The target, a GATA-type domain-containing protein from Pseudomonas: MNCYICGVEAEAAYPYDGGERVTCRDCGVYQITDAVLRELGPRQLSLVGMREDLHRQRQIDAKLVADINTETVIWA

The starting binder, a 116-residue nanobody: QLQLVESGGGLVQAGGSLRLSCTASGSTNFMGWFRQGPGKEREFVAVITYTGSLTYYVDSVKGRFTISRDNAKNTLYLQMNSLKSEDTAVYYCAAANFRFNNPDYWGKGTRVTVSS

Computed backbone of the complex, before any changes:
């Protein structure tokens, strides 16, 4: 499977707590909710915007897995 | 280039069941089914993520159709139960990495005819 943000082959991806946890060599480890995945019908994640947001989350709390949810998602 | 080949279409009586298959030459984040009925535009039917964490259906098929995938075989399935005449269409396998309403890859389609 491929990273939802950048499209490179993901190192790991699996169902996790109402969404998926993805390990991408270029975007890092993140969690994406089923609600956001459903919106990938008409929409696509912003490459630059999503990477910047995940970086900001990790700067705030490096112990938590950065999250893509309906409140934080950045669309292209 | 991803190749998608559908099979399993045919003639079936209303109330019957049919299982469609789609074999892919590789894998994508989303695989799904669209259909085009006589004189109609192609419409979304169902989608499944690679992990299976999300399945999503058009309202008219909820509870009757089940989408699944076998990633070891790169094969997508659509189990169609309680078929109705309005399900008559050419069914297309489709695949995408980023957005599933505008798939990047399409099969040639398999025809399903539901008779009364």
């Amino acid at each position: 499977m491929n990273c939802y943000i950048c499209g490179v082959e993901a190192e790991a991806a699996y169902p996790y707590d109402g969404g998926e946890r993805v390990t991408c060599r270029d975007c890092g480890v993140y969690q994406i909710t089923d609600a956001v995945l459903r919106e990938l019908g008409p929409r696509q994640l912003s490459l630059v915007g999503m990477r910047e947001d995940l970086h900001r989350q990790r700067q705030i709390d490096a112990k938590l897995v950065a999250d893509i949810n309906t409140e934080t998602v950045i669309w292209a | 280039q991803l190749q998608l080949v559908e099979s399993g279409g045919g003639l079936v009586q209303a109330g019957g069941s049919l299982r469609l298959s789609c074999t892919a030459s590789g894998s994508t984040n989303f695989m799904g089914w669209f259909r085009q009925g006589p004189g109609k535009e192609r419409e979304f039917v169902a989608v499944i993520t690679y992990t299976g964490s999300l399945t999503y259906y058009v309202d008219s098929v909820k509870g009757r159709f089940t989408i699944s995938r076998d990633n070891a075989k790169n094969t997508l399935y659509l189990q169609m139960n309680s078929l109705k005449s309005e399900d008559t269409a050419v069914y297309y396998c489709a695949a995408a990495n980023f957005r599933f309403n505008n798939p990047d890859y399409w099969g040639k389609g398999t025809r399903v005819t539901v008779s009364s």

The site comprised the target's N-terminal loop (Met1 to Gly7), strand residues including Ala13 to Pro15 and Glu20, a helical stretch from Asp34 to Gly41, and the following loop (Pro42 to Gln44). Numbering is sequential along each chain rather than by antibody convention, and all mutations were in the binder. Binding was never measured; all structures and outcomes were computed.

## Step 1

Asn29His, Ser53Thr and Asn97Ile replaced residues that hydrogen-bonded to the target, the asparagines to Asn2 and the serine to Glu20. Carrying these mutations, the binder formed a far weaker predicted interaction than the starting design. It could not be placed reliably. Lost hydrogen bonds may have contributed, but no mutation was isolated.

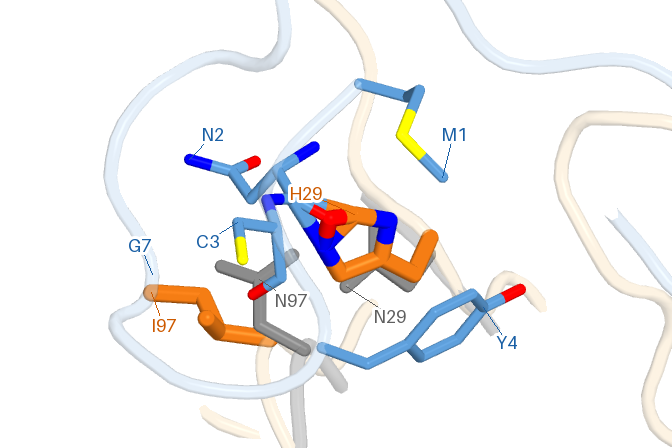
Asn29His and Asn97Ile near target Asn2 and Tyr4, with old side chains gray, new ones orange and target residues blue. The close-ups each come from a single predicted structure, whose polar contacts are dashed; a bond that most other predictions lack is treated as absent in the text.

## Step 2

Leu54Tyr enlarged a side chain resting against target Leu37 and Arg38. Following this mutation, the binder was predicted to bind more weakly. Its position was uncertain, so contacts offered no explanation.

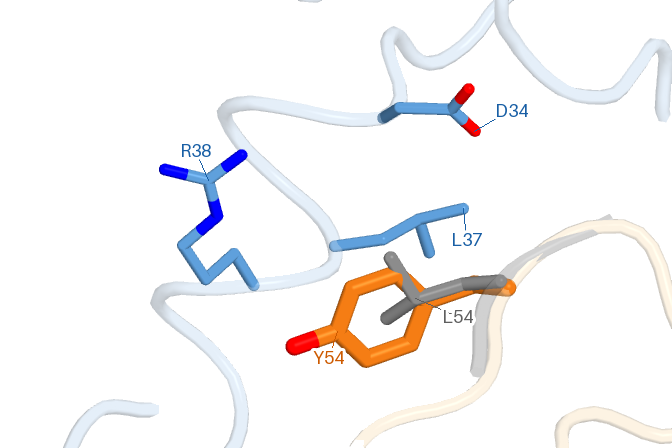
Leu54Tyr beside target Asp34, Leu37 and Arg38.

## Step 3

Arg99Phe replaced an arginine lying against target Arg43. Predicted affinity stood far below that of the starting design. No dependable complex emerged; a rigid ring may have suited this loop less than a flexible polar chain.

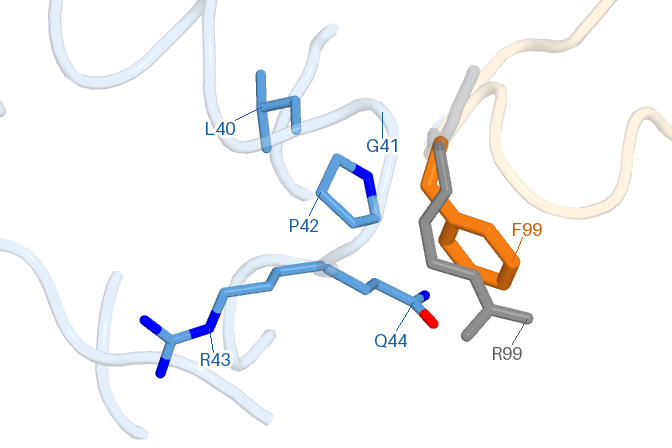
Arg99Phe with target Leu40 to Gln44.

## Step 4

Arg99Ser shortened the same neighbor of target Arg43. The modelled interaction was weaker than that of the starting design. Ser99 hydrogen-bonded to the backbone of target Leu40 and Gly41, which apparently did not compensate for the arginine's packing.

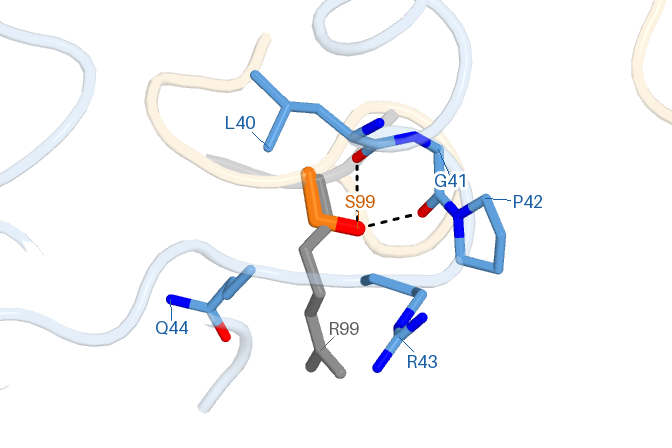
Arg99Ser with target Leu40 to Gln44.

## Step 5

Phe30Pro, Thr49Pro and Arg99Ala changed residues that, respectively, touched target Tyr4 and Leu40, hydrogen-bonded to Glu20, and contacted Arg43. Following these mutations, the binder was expected to bind far more weakly, and its placement was unreliable. Prolines may have distorted its backbone, though the effects were inseparable.

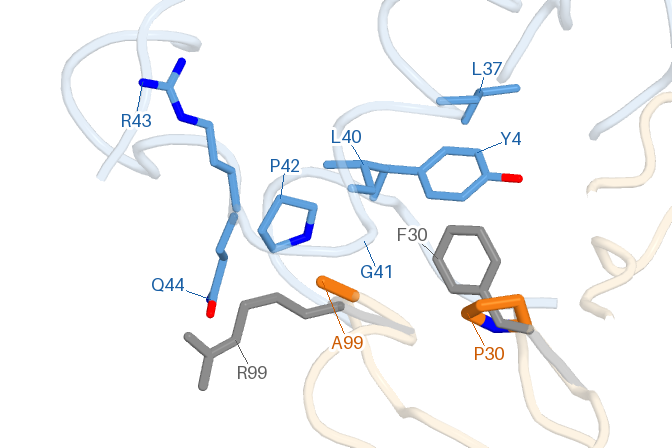
Arg99Ala and Phe30Pro, overlaid on the earlier pose, near target Tyr4, Leu40 and Arg43.

## Step 6

Asn101Leu altered a residue that touched target Gly41 and Pro42 and shared a backbone hydrogen bond with Gly41. Predicted affinity rose above that of the starting design, making this the best design so far. Leu101 kept its interactions with Gly41, while binder Arg99 took over the Pro42 contact. A backbone bond needs no polar side chain, so leucine may have offered a better nonpolar surface at little cost.

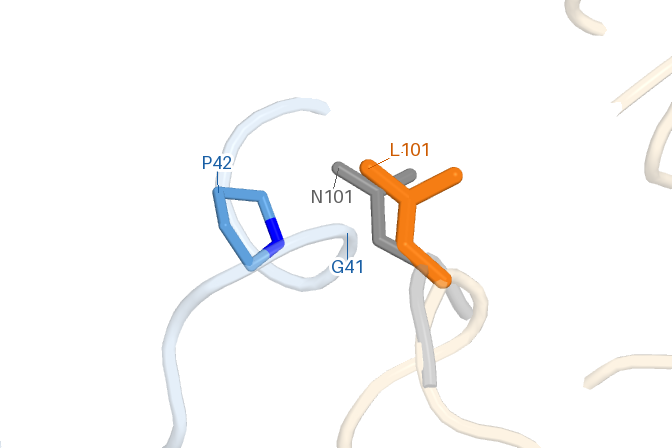
Asn101Leu beside target Gly41 and Pro42.

## Step 7

Phe100Arg replaced a residue that lay against target Arg38, Leu40 and Gly41, pairing its backbone with the latter two. With arginine, the computed interaction was far weaker than that of the best design so far. No trustworthy arrangement resulted; positive charge near target Arg38 was plausibly unfavorable.

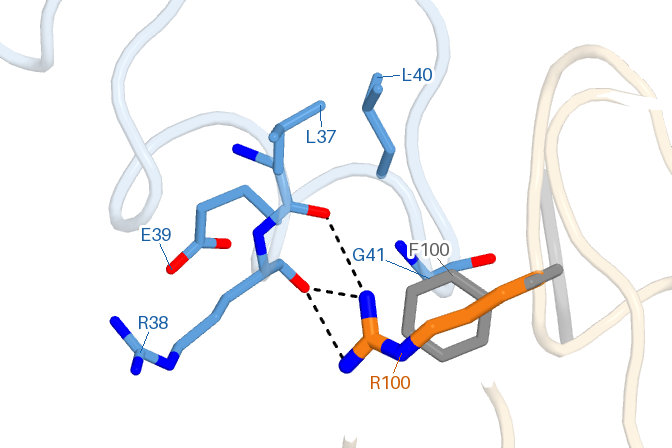
Phe100Arg with target Leu37 to Gly41.

## Step 8

Arg99Gly removed a side chain now spanning target Pro42, Arg43 and Gln44. Afterward, the binder was predicted to bind far more weakly and had no well-defined position. Glycine probably sacrificed packing and loosened the binder's loop.

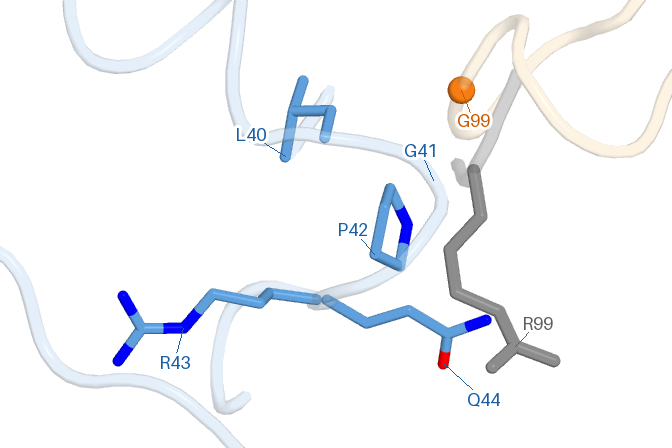
Arg99Gly with target Leu40 to Gln44.

## Step 9

Asn29Met, Leu54Arg and Tyr56Asp changed residues contacting, respectively, target Asn2 and Tyr4, Leu37 and Arg38, and Arg38 alone. Modelled affinity fell far below that of the best design so far, with uncertain geometry. Methionine's inability to replace asparagine's hydrogen bond, or the new charges beside the helix, could have been responsible.

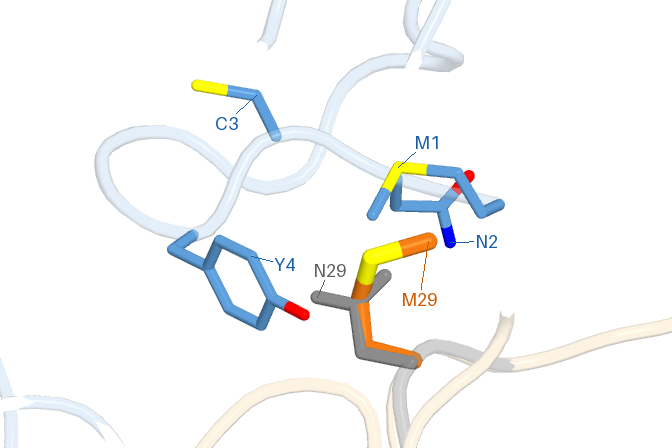
Asn29Met, overlaid on the earlier pose, with target Met1 to Tyr4.

## Step 10

Thr49Ser, Leu54Tyr and Arg99Leu altered the partners of target Glu20, Leu37 and Arg38, and Pro42 to Gln44, respectively. Carrying these mutations, the binder formed a weaker predicted interaction than the best design so far.

Ser49 still bonded to target Glu20, and Tyr54 additionally reached target Asp34. Leu99 gained a backbone bond with target Leu40 but lost Gln44. Elsewhere, binder Asn97 lost its hydrogen bond to target Asn2, and binder Ser53 and Phe98 lost packing against target Glu20 and Cys6, respectively. These scattered losses may have outweighed the gains.

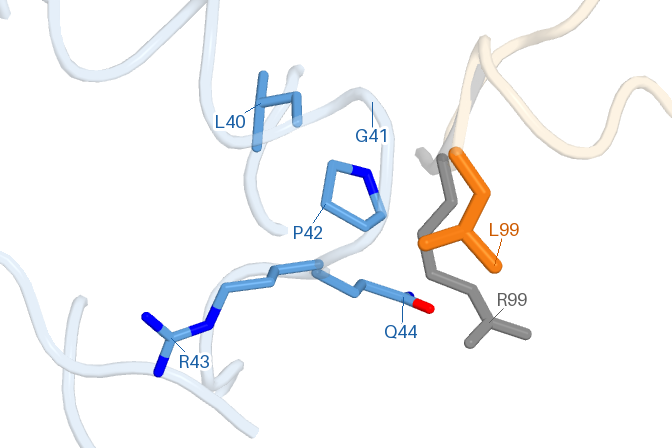
Arg99Leu with target Leu40 to Gln44.

## Step 11

Tyr56Phe removed the hydroxyl from a ring touching target Arg38. Following this mutation, the binder was predicted to bind about as strongly as before, and Tyr56 was retained. Phe56 kept the contact, suggesting that the ring mattered more than the hydroxyl.

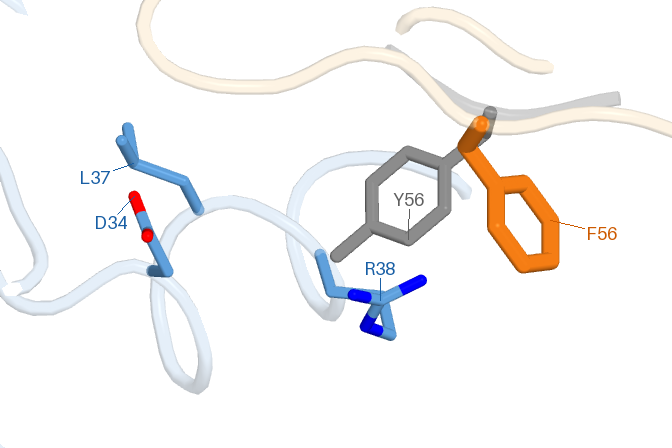
Tyr56Phe beside target Asp34, Leu37 and Arg38.

## Step 12

Phe100Lys exchanged the ring against target Arg38, Leu40 and Gly41 for a flexible cation. Computed affinity stood far below that of the best design so far. The complex was poorly defined; as with arginine, both ring loss and charge repulsion were plausible causes.

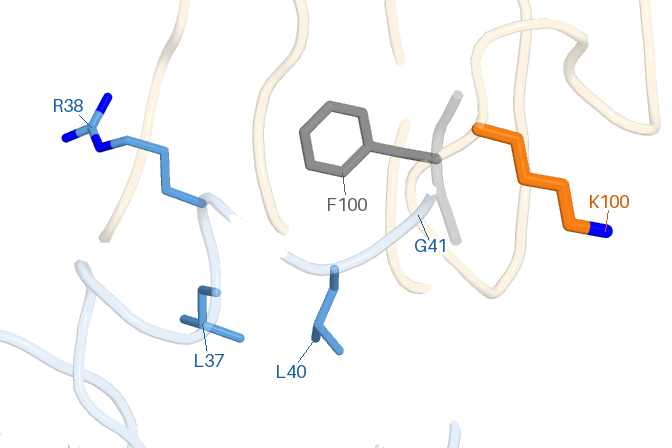
Phe100Lys near target Arg38, Leu40 and Gly41.

## Step 13

Leu54Asp put an acid where leucine met target Leu37 and Arg38. The modelled interaction was far weaker than that of the best design so far. Asp54 lost those contacts and sat against target Asp34, where the like charges probably repelled.

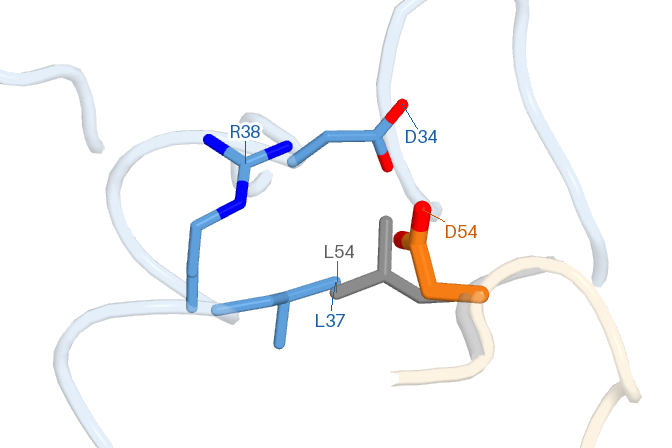
Leu54Asp beside target Asp34, Leu37 and Arg38.

## Step 14

Phe100Val placed a smaller hydrophobic residue where the ring met target Arg38, Leu40 and Gly41. The binder was then expected to bind far more weakly and could not be positioned with confidence. Because valine is uncharged, the ring itself appeared important.

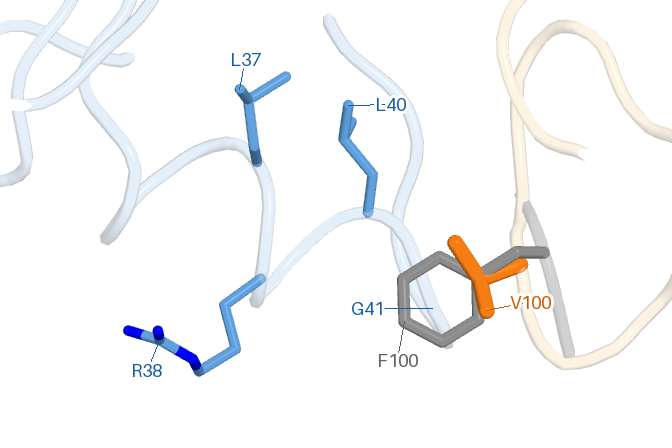
Phe100Val near target Arg38, Leu40 and Gly41.

## Step 15

Phe100Tyr added a hydroxyl to that ring at the end of the target's helix. Predicted affinity exceeded that of the best design so far, and the mutation was kept alongside Asn101Leu. Tyr100 preserved the phenylalanine's contacts and hydrogen-bonded to the backbone of target Arg38. This bond likely explained the gain, although binder Phe98 lost contact with target Tyr4.

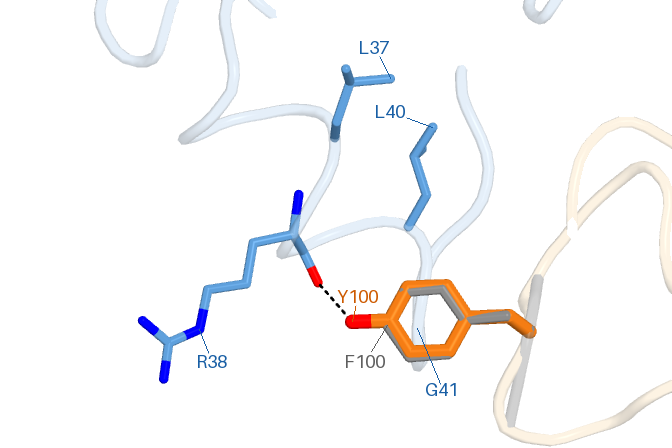
Phe100Tyr near target Arg38, Leu40 and Gly41.

## Step 16

Asn29Thr, Tyr50Trp and Leu54Tyr changed residues then touching target Asn2 and Tyr4, Met1, and Leu37, respectively. Carrying these mutations, the binder formed a stronger predicted interaction than the best design so far, and all were kept.

Thr29 preserved the hydrogen bond to the backbone of target Asn2, Trp50 stayed against target Met1, and Tyr54 covered target Asp34, Leu37 and Arg38. Packing against target Glu20 shifted from binder Ser53 to Thr49, and binder Tyr100 lost packing against target Arg38. Larger rings may have improved coverage, but no mutation could be credited individually. Leu54Tyr had been unfavorable alone, so its effect may have depended on context.

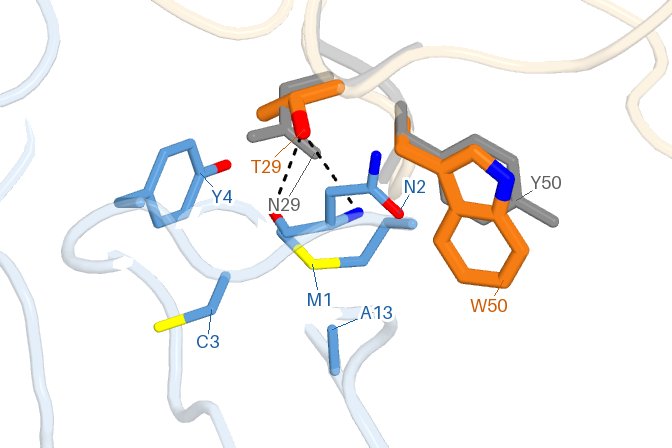
Asn29Thr and Tyr50Trp near target Met1, Asn2 and Tyr4.

## Step 17

Phe30Leu, Phe98Tyr and Tyr100Phe altered rings contacting, respectively, target Tyr4 and Leu40; Cys6, Gly7 and Gln44; and Arg38, Leu40 and Gly41. Following these mutations, the binder was predicted to bind far more weakly, and none was kept. No reliable contacts were available. Reversing Phe100Tyr probably contributed, but the other mutations were never tested alone.

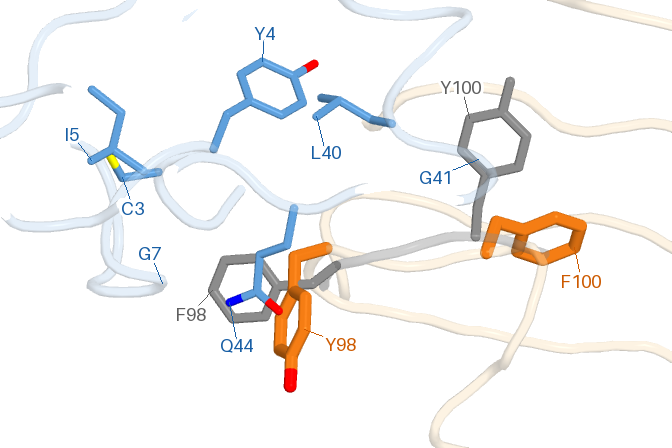
Phe98Tyr and Tyr100Phe, overlaid on the earlier pose, near target Gly7, Leu40, Gly41 and Gln44.

## Final design

The best design overall carried Asn29Thr, Tyr50Trp, Leu54Tyr, Phe100Tyr and Asn101Leu. Its interface was confidently modelled, and its predicted binding was far stronger than at the start.

Its sequence: QLQLVESGGGLVQAGGSLRLSCTASGSTTFMGWFRQGPGKEREFVAVITWTGSYTYYVDSVKGRFTISRDNAKNTLYLQMNSLKSEDTAVYYCAAANFRYLNPDYWGKGTRVTVSS

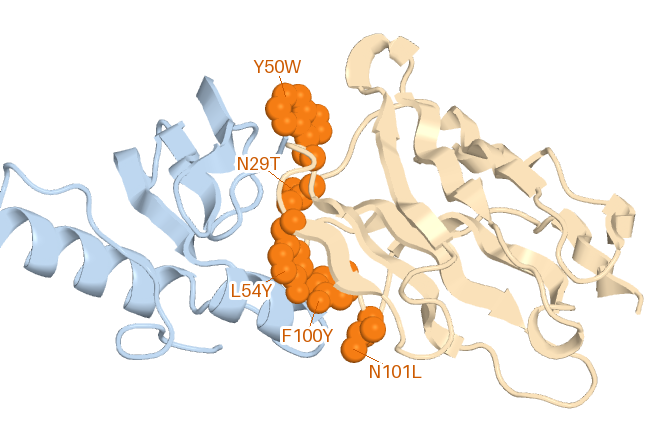
The whole final complex, with the target pale blue, the binder pale orange and side chains differing from the start as orange spheres.

The predictions favored a binder whose residues 99 to 101 paired backbones with target Leu40 and Gly41, with arginine at 99, an aromatic ring at 100 (preferably tyrosine) and leucine at 101. Along the target's helix, they favored an uncharged packing residue at binder position 54 and accepted either tyrosine or phenylalanine at 56.

The favored models also kept binder hydroxyl residues at 49, 51 and 53 around target Glu20, hydrogen-bonding residues at 29 and 97 for target Asn2, and aromatics at 30, 50 and 98 against the target's N-terminal loop, though none of these positions was varied alone. The predictions disfavored replacing binder Arg99, a cation or small side chain at 100, an acid facing target Asp34 and, less certainly, prolines at 30 and 49.